# Reshaping a minibinder against a protein-glutamate methylesterase

The target is a protein-glutamate methylesterase from Bacteroidota.

Target sequence: MKSLPTLLVIGGSAGSLEVLMQLLPELKMDWPLAMIIVLHRKADSETLLSDLLSTKTCLCVKEAEEKDILLAGCIYVAPADYHLLIEPDGSLTLDASEKVHYSRPSIDVTFISAAEACGDRLYCLLLSGANMDGAEGLQIVHELGGFTAVQDPETAEASFMPKCAISTAKVDKVLNIREMIDFVRDLKE

Starting minibinder: MSEEERFRRPIREPLDAIIDAIYRALYRALDRYFASHGGEFSPQEQRKAFLFLFMIYHALRRAVRKI

In silico complex, binder last:
């Protein structure tokens, strides 16, 4: 079995889509990691998040499906109303069980699952948002050797999520928008 | 399907169903506990408890997959 690709997991809620719309155009076709995106969005959107994001990047973007395998150069978007989990073999699992404190998908769940699967070959980035999801997961990512980054709260439309993460977890980098783009673009396999 | 997968499949399915049932029951009990003890636990404390329960559930589901 091939080793897992290095993984970037990005989580966010209110205001985070606007950040992704700035970040994704900056990634080139040879960008060497796999990416997972977990956003809280209202269920009544008529446009799939994956379709919207695919218009902004040359990378492959799809909504994650049960048994998908993580591939470098591909972006997987967590579907609404499922928890997205990463298995040790790099496959994805969708779980429709209970919400984690009113969230499904939960950023915490995906961060923790990624940390358990990837260890130190993991980058997690938490963006703008209005609740505490992601903060506990970032602490576990740090404990298991992964890299933790948070959007600078002063640049966030909704600062509570990044502030909560900074107060709860060991955060390796706090990044404004330009720094975040540079950081993600320059990640190496 | 491999012969090993066929052998293990009848055992995995009931274990998954039991784990799901136990998780749902514990989740609802925890939810009711916090509702009846309103104000005694911060939102962060409550979230930690639900996240802990989920981590146990996930670990059990993963263990069943290895059978």

All structures and changes in binding described here are a computational model's predictions, not measurements.

## The polar patch and the hydrophobic surface

Trial 1 applies Arg47His + Lys48Glu + Phe54Met + Arg65Ala to the starting binder, our first reference. Arg47 forms salt bridges with target Asp108 and Asp133, and Arg65 with target Glu87. Lys48 rests against target Glu136, and Phe54 covers target His83, Leu85, Val100 and Val109. By the model, the variant is far less likely to bind. Its placement is uncertain, but losing positive charges near acidic residues and a ring from a hydrophobic surface could both contribute.

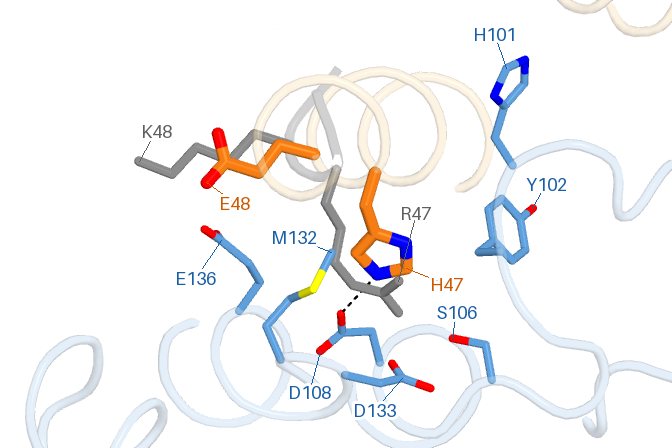
Binder swaps Arg47His + Lys48Glu (old side chains gray, new orange) near target Asp108, Asp133 and Glu136 (blue). The close-ups each come from a single predicted structure, whose polar contacts are dashed; the text counts only contacts that most of the models share.

Trial 2 combines Arg28Lys + Phe54Leu. Arg28, on the binder's first helix, has no lasting target contact, while Phe54, on the second, covers that hydrophobic surface. Predicted binding becomes far less likely, and no reliable arrangement emerges. Suspicion falls on leucine, which lacks the ring's broad face, though neither swap is tested alone.

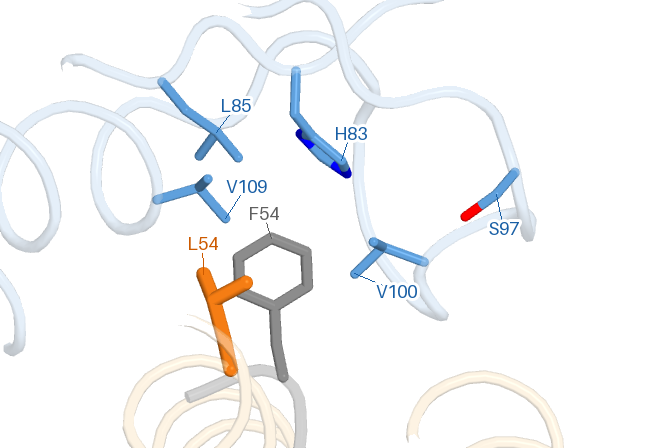
Binder Phe54Leu beside target His83, Leu85, Val100 and Val109.

Trial 3 is Arg47Tyr alone. Besides its salt bridges, the arginine hydrogen-bonds to target Ser106 and the Val100 backbone, and lies against target His101 and Met132. The model finds this variant less likely to bind and cannot place it reliably. A bulky, neutral tyrosine probably cannot reproduce that polar network.

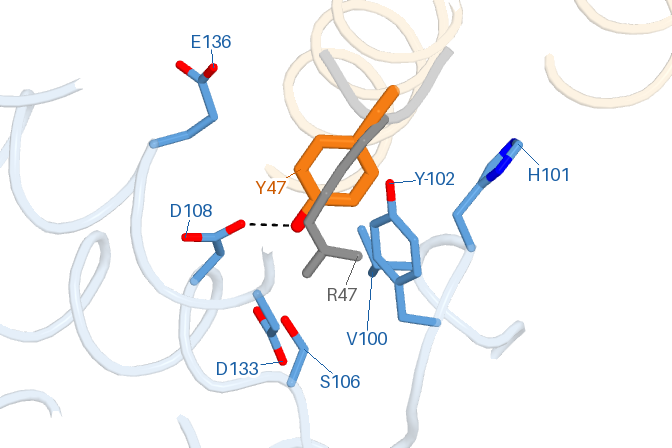
Binder Arg47Tyr near target His101, Ser106, Asp108 and Asp133.

Trial 4 makes Arg24Met + Phe54Met, replacing an arginine that grazes target Glu98 and the ring over target Leu85 and Val109. The design is far less likely to bind, by the model, with no dependable contacts to inspect. Both swaps remain suspects, but the echo of trial 2 suggests that hydrophobicity alone is insufficient at binder position 54.

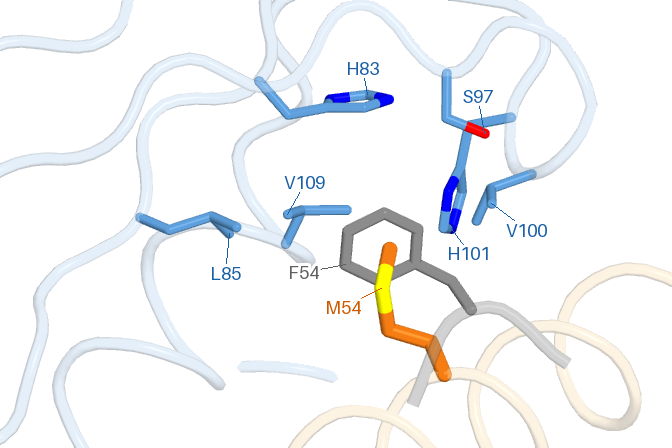
Binder Phe54Met among target His83, Leu85, Val100 and Val109.

Trial 5 brings Arg24Lys + Gln44Tyr + Leu51Phe + Arg61Lys. The arginines only brush target Glu98 and Asp95, respectively. Gln44 hydrogen-bonds to target Thr168, and Leu51 nestles against target Val100, Asp108 and Ile112. The model makes binding far less likely and leaves the geometry unresolved. Crowding at position 51 or a lost hydrogen bond at 44 could be responsible.

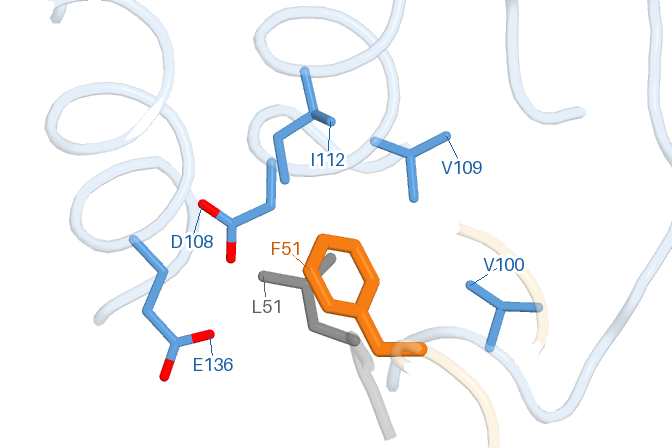
Binder Leu51Phe beside target Val100, Asp108 and Ile112.

## The acidic ends of the interface

Trial 6, Arg47Leu + Arg65Glu, changes the binder's partners for target Asp108 and Asp133 at one end and Glu87 at the other. This variant is predicted to be far less likely to bind. Its position is uncertain, but leucine's side chain cannot hydrogen-bond, and the glutamate may repel target Glu87.

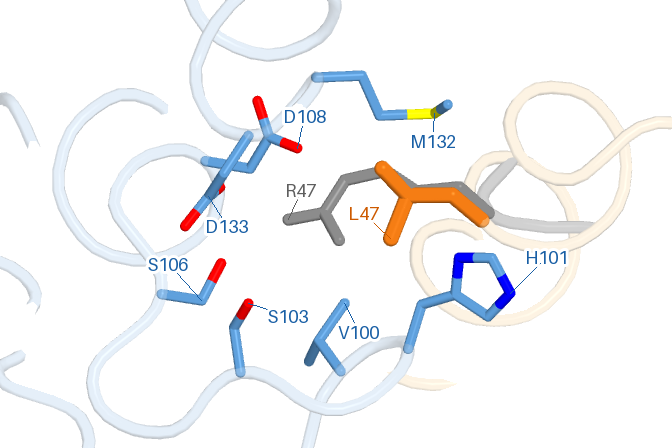
Binder Arg47Leu, overlaid on the reference's pose, near target Ser106, Asp108 and Asp133.

In trial 7, Lys48His replaces the lysine lying against target Glu136. Binding is less likely, according to the model, which offers no trustworthy placement. Histidine is shorter and mostly neutral, so this acidic neighbor probably prefers a long, positive side chain.

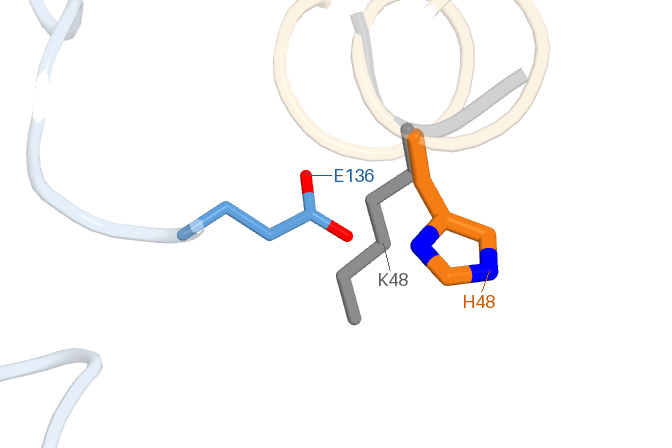
Binder Lys48His beside target Glu136.

Trial 8, His58Tyr, replaces a ring resting on target Leu85. By the model, the design is far more likely to bind, and it becomes the reference. Tyr58 keeps that contact, reaches target Thr93 and hydrogen-bonds to target Glu87. Elsewhere, binder Gln46 now touches target His101. Tyrosine seems to suit this boundary, offering a ring to the hydrophobic surface and a hydroxyl to its acidic edge.

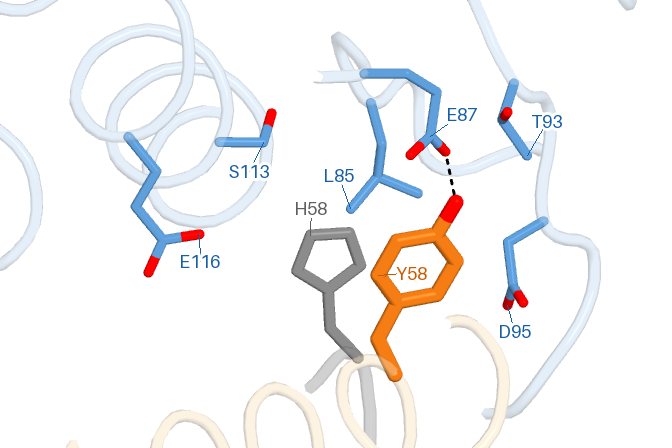
Binder His58Tyr near target Leu85, Glu87 and Thr93.

## Along the binder's second helix

Trial 9 adds Gln44Val + Lys48Gly + Leu51Val + Arg62Tyr. In the reference, Gln44 hydrogen-bonds to target Glu136 and Thr168, Lys48 touches target Glu136, Leu51 sits against target Val100, Asp108 and Ile112, and Arg62 pairs with target Glu87 and Glu116. The model judges binding far less likely, without settling on an arrangement. Lost charges, reduced packing and glycine's tendency to loosen helices are all plausible causes.

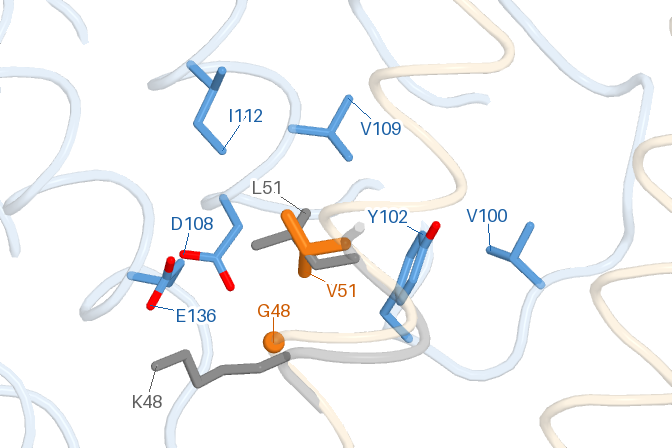
Binder Leu51Val + Lys48Gly near target Val100, Ile112 and Glu136.

Trial 10 alters the binder's aromatics with Tyr23Trp + Phe50Pro + Phe54Arg + Tyr58Phe. Tyr23 touches target Ser97 and Glu98, Phe50 meets target His101, Phe54 covers the hydrophobic surface, and Tyr58 bonds to target Glu87. The result is far less likely to bind, by the model, and its contacts are uncertain. Proline may distort the helix, arginine puts charge on a largely nonpolar surface, and phenylalanine lacks tyrosine's hydroxyl. These effects cannot be separated.

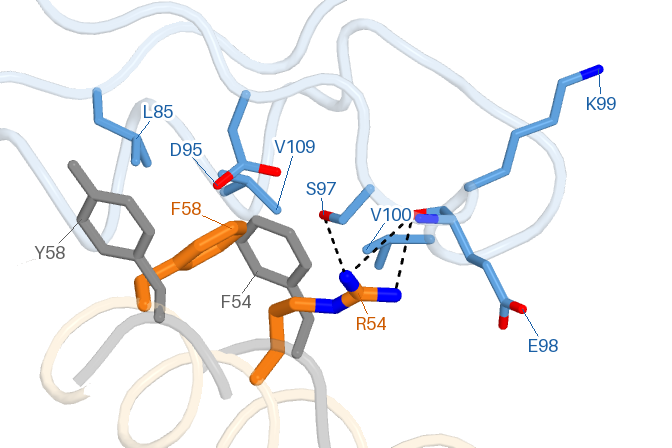
Binder Phe54Arg + Tyr58Phe near target Leu85, Asp95, Val100 and Val109.

Trial 11 makes Arg47Glu + Met55Phe + Tyr57Lys + Arg61Asn. Arg47 pairs with target Asp108 and Asp133, Met55 touches target Ile112, Tyr57 meets target Asp95 and Ser97, and Arg61 skims that same Asp95. Binding comes out less likely in the model. Phe55 spreads over target Leu85, Val109 and Ile112, while Lys57 forms a salt bridge with target Asp95 and a hydrogen bond with Ser97. Binder Glu47, however, sits near the like charges of target Asp108 and Asp133, and repulsion may outweigh the added contacts.

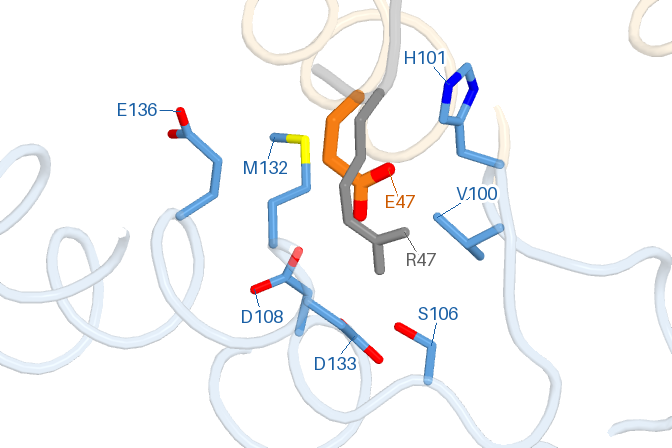
Binder Arg47Glu near target His101, Asp108 and Asp133.

Trial 12, Tyr58Lys, exchanges the side chain that meets target Leu85, Thr93 and Glu87. The model rates the variant far less likely to bind and gives no firm placement. Although lysine could in principle pair with target Glu87, charge apparently cannot substitute for tyrosine's ring and hydroxyl.

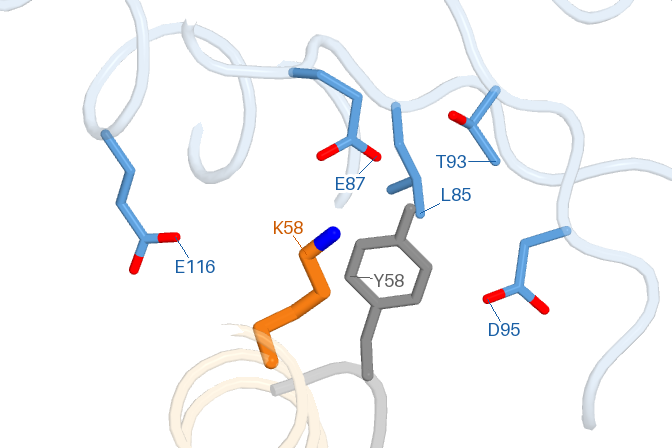
Binder Tyr58Lys near target Leu85, Glu87 and Thr93.

## The target's loops and nearby helices

Trial 13 pairs Pro43Glu + Arg47His, changing a proline against target Met132 and the arginine bridging target Asp108 and Asp133. This design is more likely to bind, by the model, and both swaps join Tyr58 in the reference. Glu43 hydrogen-bonds to target His101 and Tyr102. His47 hydrogen-bonds to target His101 and Asp108 while still touching Met132 and Asp133. Binder Leu51 gains contact with target Glu136, and binder Gln46 leaves target His101. Neither swap can be credited alone, but arginine is evidently replaceable here, perhaps because histidine preserves part of the polar network. Trial 1 also contained His47, a reminder that a combination's result need not apply to each member.

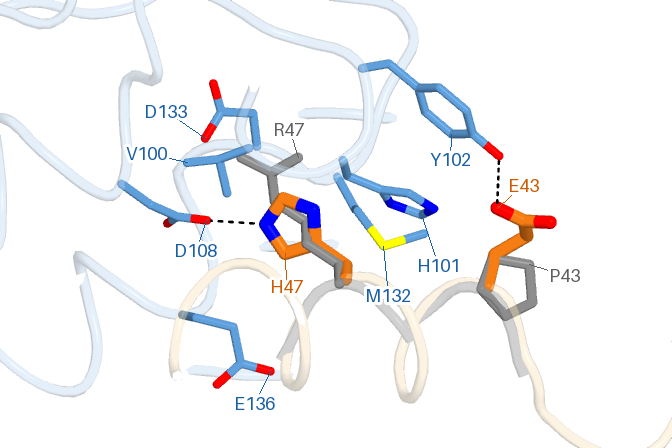
Binder Pro43Glu + Arg47His near target His101, Tyr102, Asp108 and Met132.

Trial 14 introduces Phe7Arg + Tyr23His + Lys48Arg + Arg61Lys. Phe7 has no stable target contact, Tyr23 lies on target Ser97 and Glu98, Lys48 meets target Glu136, and Arg61 grazes target Asp95. The model finds binding more likely, so all four swaps enter the reference. Arg48 forms a salt bridge with target Glu136, His23 retains target Glu98, and Arg7 and Lys61 hold no steady contact. Elsewhere, binder Glu43 settles against target His101 and Met132, binder Arg62 bonds to the backbone of target Ile86, and binder Tyr58 loses target Thr93. The salt bridge is a plausible contributor, though it is not isolated.

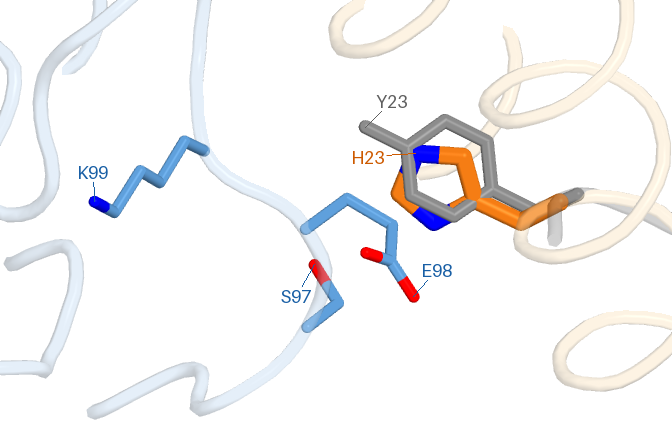
Binder Tyr23His beside target Ser97, Glu98 and Lys99.

Trial 15 is Tyr33Leu + Gln44Arg. Tyr33 makes no persistent target contact, whereas Gln44 touches target Met132 and hydrogen-bonds to Thr168. The variant is about as likely to bind, by the model, and the reference stays. Arg44 pairs with target Glu136 instead, while binder Glu43 loses its packing against target His101 and Met132. Gains and losses may cancel.

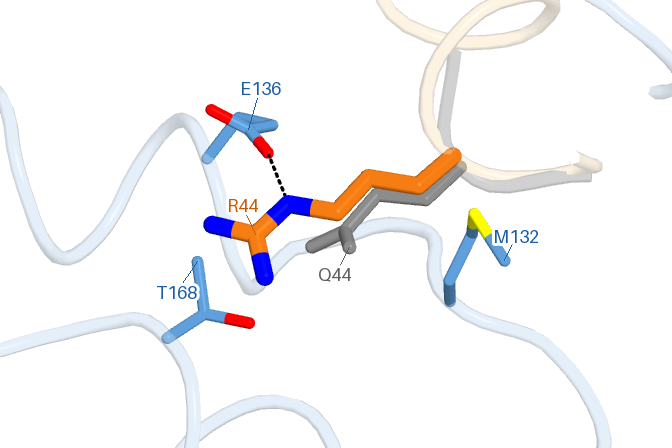
Binder Gln44Arg near target Met132, Glu136 and Thr168.

Trial 16, Asp31Glu + Gln44Arg, changes an aspartate without a steady target partner and the same glutamine by target Met132 and Thr168. The predicted likelihood of binding is essentially unchanged, and neither swap is kept. This time Arg44 reproduces glutamine's contacts, which may explain the tie and cautions against trusting the salt bridge in trial 15.

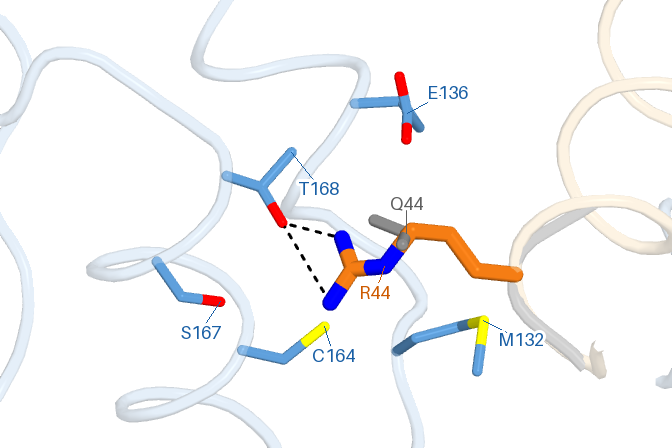
Binder Gln44Arg with target Met132, Glu136, Ser167 and Thr168.

## The whole interface

The best design carries Phe7Arg + Tyr23His + Pro43Glu + Arg47His + Lys48Arg + His58Tyr + Arg61Lys. By the model, it is far more likely to bind than the start, and its interface is confidently predicted.

Final minibinder: MSEEERRRRPIREPLDAIIDAIHRALYRALDRYFASHGGEFSEQEQHRAFLFLFMIYYALKRAVRKI

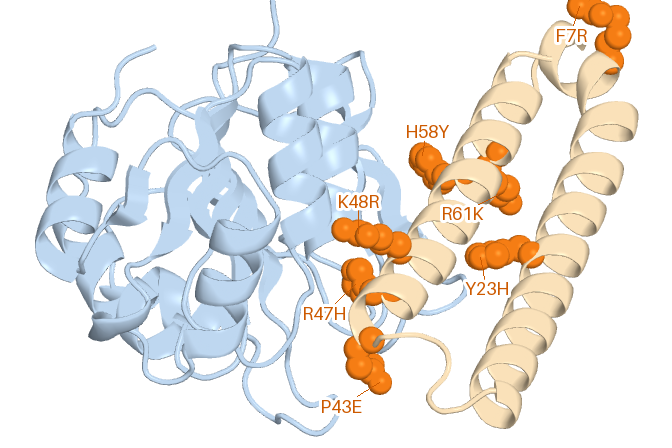
The final complex, with the target pale blue, the binder pale orange and side chains that differ from the start as orange spheres.

The predictions favor a second helix with a hydrophobic middle and polar ends. The clearest preference is tyrosine at binder position 58, spanning target Leu85 and Glu87. Binder Phe50, Leu51, Phe54 and Met55 form the middle. Every variant lacking Phe54 fares far worse, although all carry other swaps.

At one end, the model favors a long, positive side chain at binder position 48, facing target Glu136, and a well-fitting hydrogen-bond donor at 47, facing target Asp108: arginine, or histidine accompanied by binder Glu43. Position 44 accepts glutamine or arginine. At the other end, binder Arg62 and Arg65 pair with target Glu87, though neither is tested alone.

The predictions argue against tyrosine at 47, histidine at 48 and lysine at 58. Less directly, they discourage acidic side chains facing the target's acids, proline within the helix, and resizing Leu51 or removing the ring of Phe54.